# Fitting a minibinder to sodium channel subunit beta-3

A histidine, set in a loop between two strands, marks this site on the Ig-like C2-type domain of human sodium channel regulatory subunit beta-3. An 82-residue minibinder meets the site with two helices and a short strand.

Target sequence: ETEAVQGNPMKLRCISCMKREEVEATTVVEWFYRPEGGKDFLIYEYRNGHQEVESPFQGRLQWNGSKDLQDVSITVLNVTLNDSGLYTCNVSREFEFEAHRPFVKTTRLIPLRVTEEAGEDFT

Starting binder: MSLIEKIKKTIKEIKRLYRSIVLYIELYQMPKDINENNKDKNQTVEPPGGFEEFIEVVKEYIRQTKKLIKLVKKLIKKLLKQ

In silico complex, binder last:
Amino acid sequence: ETEAVQGNPMKLRCISCMKREEVEATTVVEWFYRPEGGKDFLIYEYRNGHQEVESPFQGRLQWNGSKDLQDVSITVLNVTLNDSGLYTCNVSREFEFEAHRPFVKTTRLIPLRVTEEAGEDFT
Amino acid sequence: MSLIEKIKKTIKEIKRLYRSIVLYIELYQMPKDINENNKDKNQTVEPPGGFEEFIEVVKEYIRQTKKLIKLVKKLIKKLLKQ
């Protein structure tokens, strides 16, 4: 579980080890956020280029992934107490085999707790 | 198209289908290896999709192999008439 202090950036790490060296693949990355007591919604998407979707995070997300898309991490800038919740990283790869195009999906869950100050008491 | 050209084309198709079959089998095993070796409970990898398409590829591989056998038999018959 990951903790952050409000006002600081927080990197949400997501590493996807699904590369097949001699086979091309189309990769789609989706980041979801679920606030406490709420429903999941999309906050970031990589599909043929980076696309930040309309959300409370618009303007505050930074891509920190690699060009080969093995690292698809993002950073939330200037985190707030309302940014606490569950972040989900979905990576889908559609492999370009010669006779068909199967796909594989990886899901990673990242719970985040944002506090006002470092070392806030557990209550 | 000549008989030799038909045979070459059929062999090329069989190779294409075979490579696709082998790669899918390897892809099917990859999620099992990752899940078994990964102690991070916050990450899951699903088995690959597209199984129905994979089955159709296998069926086509068999069809093309049968076609090749017929073409080779035809070539042998033609050579024996020389």

The binder's helices flank that histidine, target His100, while its strand and adjoining loops pair with the target backbone from Phe103 to Leu109. Every structure and outcome here is computed, with no experimental confirmation. Each design is made from, and compared with, the best one so far, called the working design.

## Around the histidine loop

The first design combines R16K and P48E. Binder Arg16, in helix 1, hydrogen-bonds to the backbone of target Glu98 and rests against Glu98 and Ala99. Binder Pro48, in a loop, grazes target Phe103 and Val104. In this variant, the predicted bond with the target is weaker than in the working design. No reliable pose emerges, and neither substitution can be blamed alone.

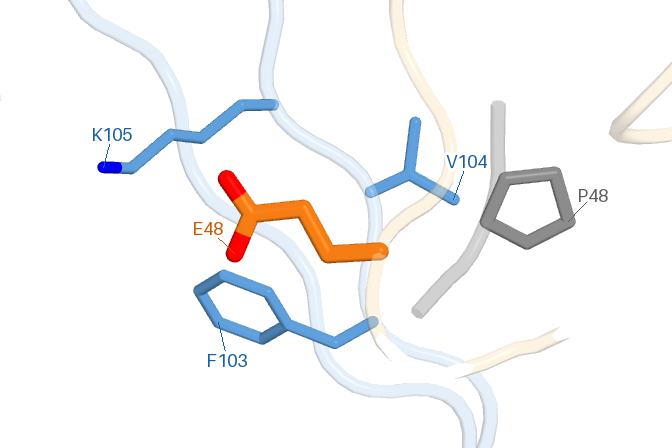
P48E near target Phe103, Val104 and Lys105, with the old side chain gray, the new one orange and target residues blue. Here and below, any dashes link polar atoms that lie close in one sampled model; only those that persist from model to model count as bonds in the text.

G49D changes a binder glycine that forms a backbone hydrogen bond with target Phe103. The predicted outcome for engagement of the target is essentially no change. Asp49 keeps the bond and leans on Phe103, but binder Phe54 loses contact with target His100, so the effects may cancel. Glycine stays.

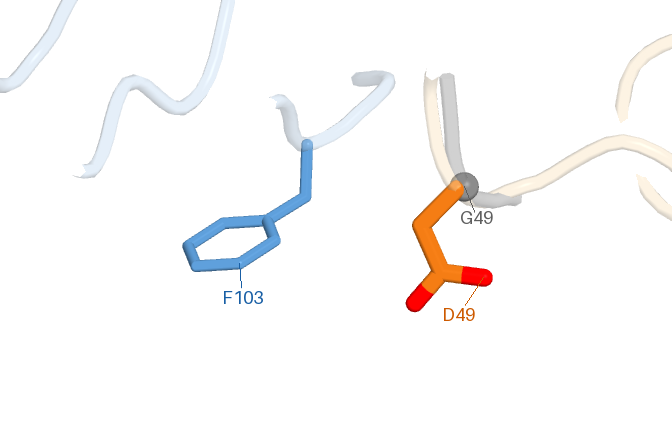
G49D beside target Phe103.

R16E reverses the charge of the binder arginine touching target Glu98 and Ala99. As far as predicted binding goes, it is detrimental. The binder's placement becomes uncertain, though repulsion between the new glutamate and target Glu98 is a plausible cause.

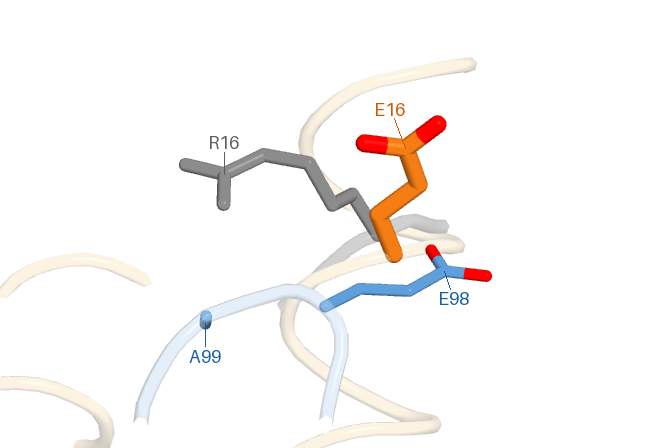
R16E, laid onto the earlier design's pose, with target Glu98 and Ala99.

P48K replaces the proline that brushes target Phe103 and Val104. Against the working design, the computed binding outcome is a loss. There is no dependable pose to inspect. Proline restricts the backbone, so it may hold this binder loop in a shape that neither lysine nor glutamate maintains.

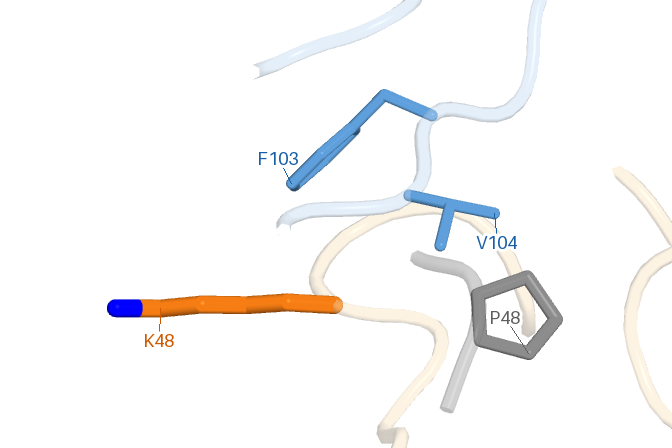
P48K, laid onto the earlier design's pose, with target Phe103 and Val104.

S20I alters a helix 1 serine that sits against target Ala99 and hydrogen-bonds to its backbone and to His100. Following S20I, predicted binding is reduced, and the complex has no clear arrangement. Isoleucine lacks the hydroxyl and is probably too bulky for so close an approach.

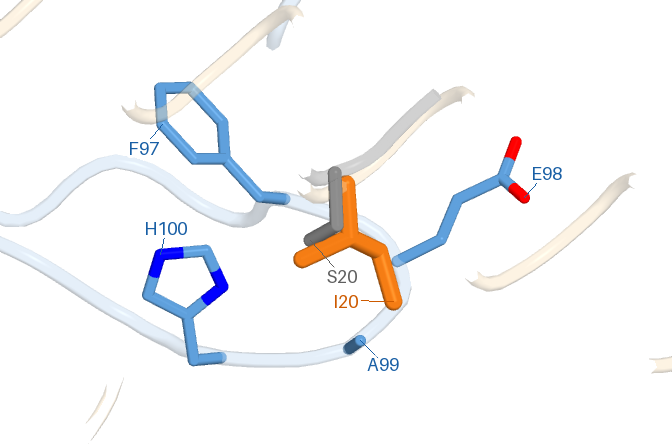
S20I, laid onto the earlier design's pose, with target Phe97 through His100.

V57R changes a helix 2 valine nestled against target Ala99 and His100. Carrying it, the modelled complex appears less stable than the working design. Its geometry is unresolved, but a long, charged side chain likely fits poorly in this space. The starting sequence remains the working design.

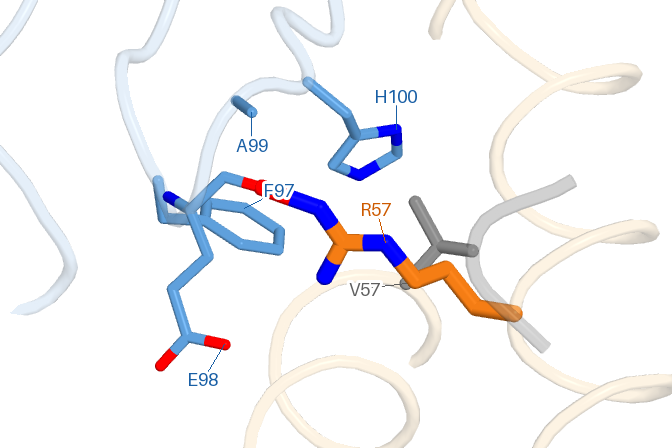
V57R facing target Phe97, Glu98, Ala99 and His100.

## Along the paired strands

V45L and E46L come together. Binder Val45 lies against target Thr106, and binder Glu46 pairs its backbone with target Lys105. In this variant, the association is predicted to be weaker, and no trustworthy pose results. Leucine favors strands less than valine does, and removing a negative charge near a lysine could also cost something, but the two effects cannot be separated.

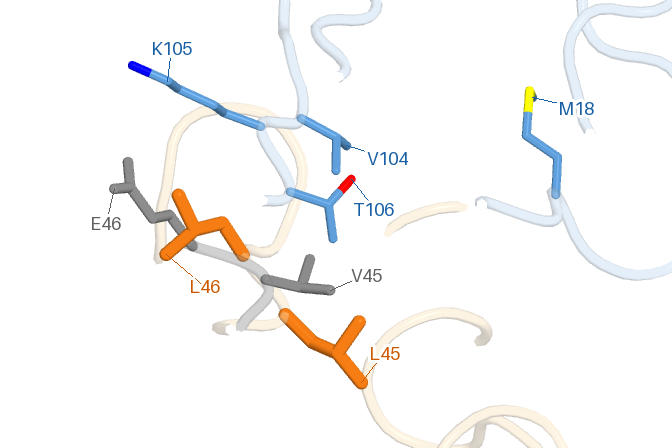
V45L and E46L with target Met18, Val104, Lys105 and Thr106.

The next design pairs T44L with G50T. Binder Thr44 shares a backbone hydrogen bond with target Thr107, while binder Gly50 only skims target His100. The predicted outcome for engagement is a loss. With the binding mode undetermined, contacts offer no explanation.

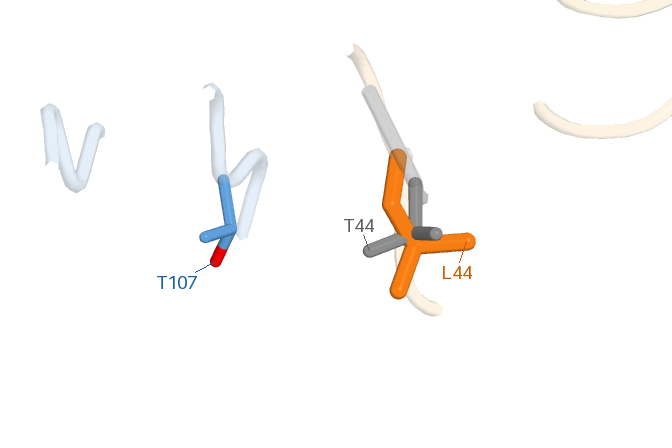
T44L opposite target Thr107.

T44Q changes only that threonine opposite target Thr107. For predicted binding, it is roughly neutral. Gln44 preserves the backbone bond, which suggests that the pairing does not require threonine, although leucine's effect alone remains unknown. None of these substitutions along the strand is kept.

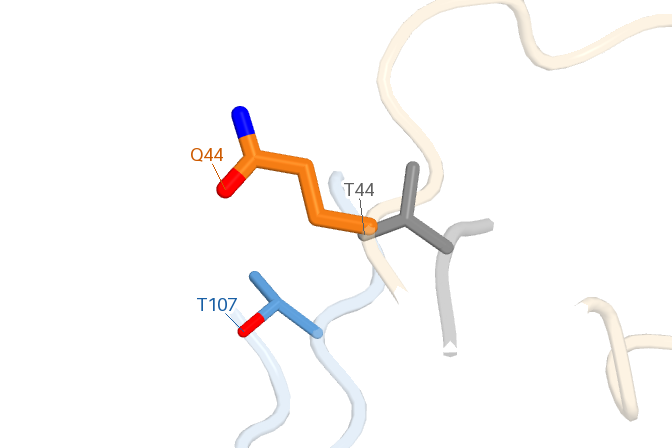
T44Q opposite target Thr107.

## The helical face

L23D puts an acid in place of a helix 1 leucine that touches target Val23 and Phe97. Compared with the working design, the computed binding outcome is a gain. Asp23 retains the Phe97 contact, while binder Arg19 settles against target Glu98 and binder Pro48 against target Val104. The negative charge may suit nearby target Arg20, although no salt bridge between them appears at this stage. L23D joins the working design.

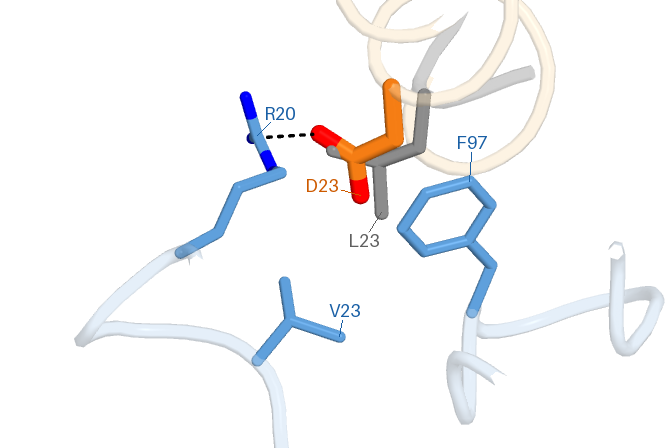
L23D among target Arg20, Val23 and Phe97.

R16W and E53H alter both helices. Binder Arg16 holds target Glu98 and Ala99, and binder Glu53 lightly contacts target His100 and Arg101. Following these substitutions, predicted binding is sharply reduced, with no credible pose. Every design replacing Arg16 fares worse, which suggests its bond to the Glu98 backbone matters, but E53H may share the blame here.

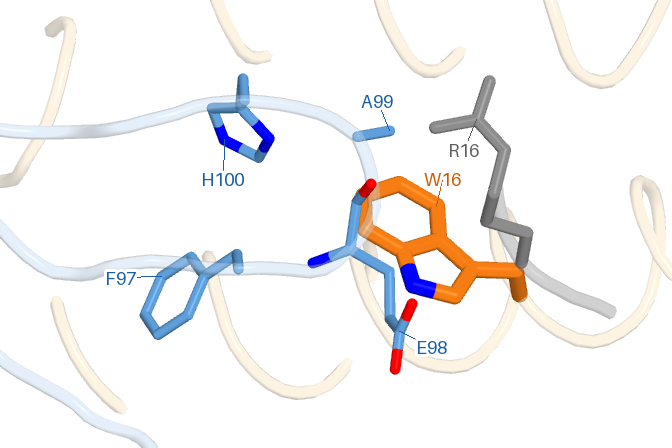
R16W, laid onto the earlier design's pose, with target Phe97 through His100.

V57T exchanges a methyl for a hydroxyl on the valine against target Ala99 and His100. With it, the modelled complex appears less stable. Thr57 scarcely reaches either residue. Together with V57R, this implies that the position needs a nonpolar side chain, since similar size is not enough. The working design still carries only L23D.

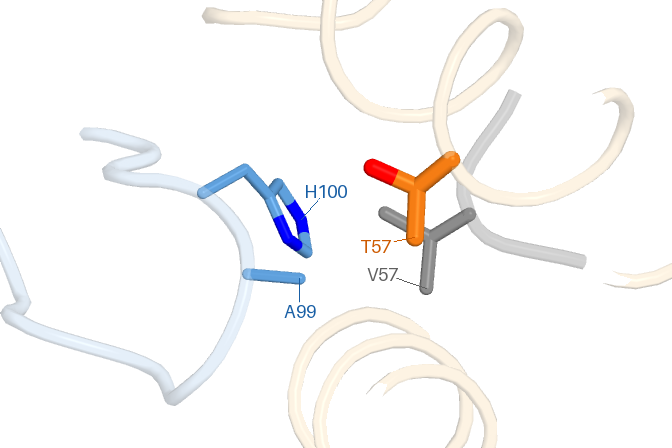
V57T beside target Ala99 and His100.

## The surfaces near Arg108 and Met18

Q43L arrives with L75F. In the working design, binder Gln43 makes only glancing contact with target Ile15, Thr106, Thr107 and Arg108, and binder Leu75, in helix 2, has no lasting target contact. The predicted outcome for engagement is an improvement. Leu43 lies against Arg108, perhaps along the hydrocarbon part of its side chain, while Phe75 finds no consistent partner on the target. Neither substitution is tested alone, so the credit stays unassigned and both are carried forward.

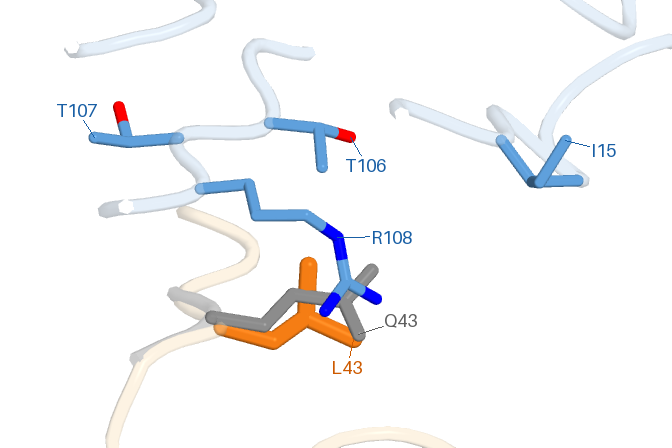
Q43L with target Ile15, Thr106, Thr107 and Arg108.

P31V replaces a helix 1 proline that has no persistent contact with the target. As far as predicted binding goes, it is highly beneficial. Val31 fits against target Met18 and Val104, and binder Val45 regains contact with target Thr106. Valine probably fills a hydrophobic patch, and it may also steady the helix by supplying the backbone hydrogen that proline lacks. P31V enters the working design.

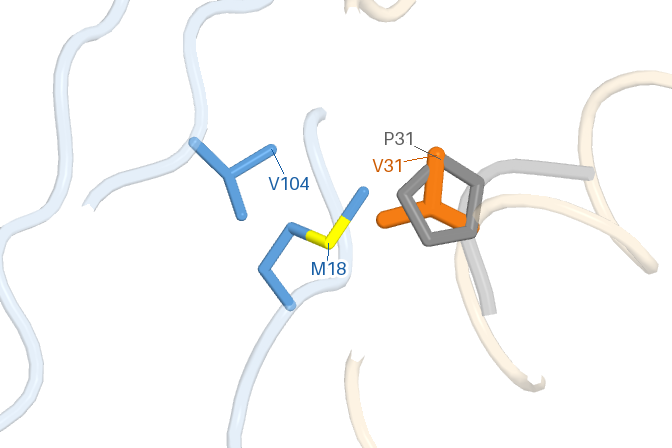
P31V with target Met18 and Val104.

M30E changes the neighboring binder methionine, which rests on target Met18 and Arg20. Relative to the working design, the computed binding outcome is a wash. Glu30 touches target Met18 and Lys19, hydrogen-bonds to the Lys19 backbone and forms a salt bridge with Arg20, but binder Val45 loses Met18. That loss, and the cost of stripping water from a charge, may offset the new bonds. Methionine stays.

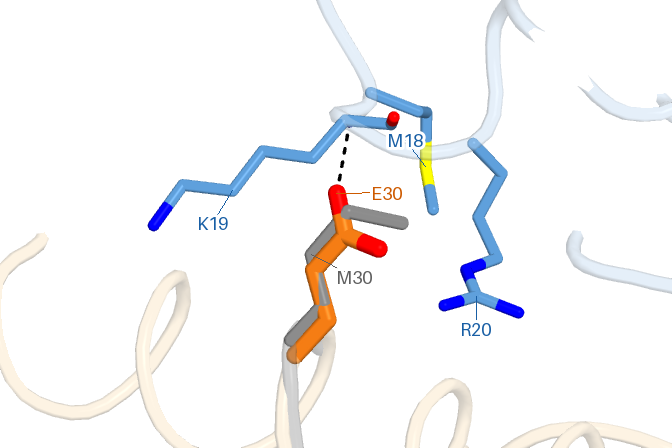
M30E with target Met18, Lys19 and Arg20.

N42Y enlarges a binder loop residue that touches target Leu109 and pairs with its backbone. Carrying N42Y, the modelled complex appears about as stable as the working design. Tyr42 keeps those interactions and reaches target Pro111, a contact perhaps too peripheral to matter. The substitution is not kept.

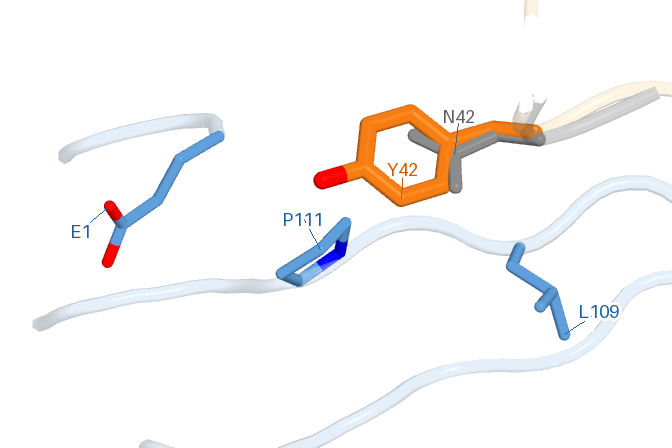
N42Y with target Glu1, Leu109 and Pro111.

## The interface as a whole

The best design carries L23D, P31V, Q43L and L75F. It is predicted to bind far better than the start, with a confidently modelled interface in which binder Asp23 now forms a salt bridge with target Arg20.

Final binder: MSLIEKIKKTIKEIKRLYRSIVDYIELYQMVKDINENNKDKNLTVEPPGGFEEFIEVVKEYIRQTKKLIKLVKKFIKKLLKQ

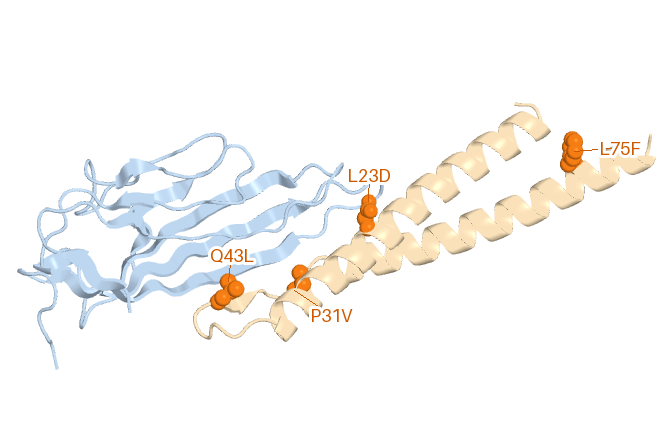
The final complex, with the target pale blue, the binder pale orange and side chains that differ from the start as orange spheres.

At the target's Glu98 to His100 loop, the predictions favor hydrogen bonds from binder Arg16 and the small Ser20, backed by the compact, nonpolar Val57. Near target Arg20 they favor an acid at binder position 23, alongside Glu26. The hydrophobic surface that includes target Met18, Phe95, Phe97 and Val104 is met by nonpolar binder residues, notably Leu27 and Val31.

Along the target's strand, backbone bonds from binder positions 42, 44, 46 and 49 carry the pairing, and some side-chain changes at 42, 44 and 49 are tolerated without predicted gain. Leu43 against target Arg108 is favored, at least in company with Phe75. The predictions argue against replacing binder Arg16 or Pro48, putting leucines at both 45 and 46, adding hydrophobic bulk at 20, or placing a polar or charged side chain at 57.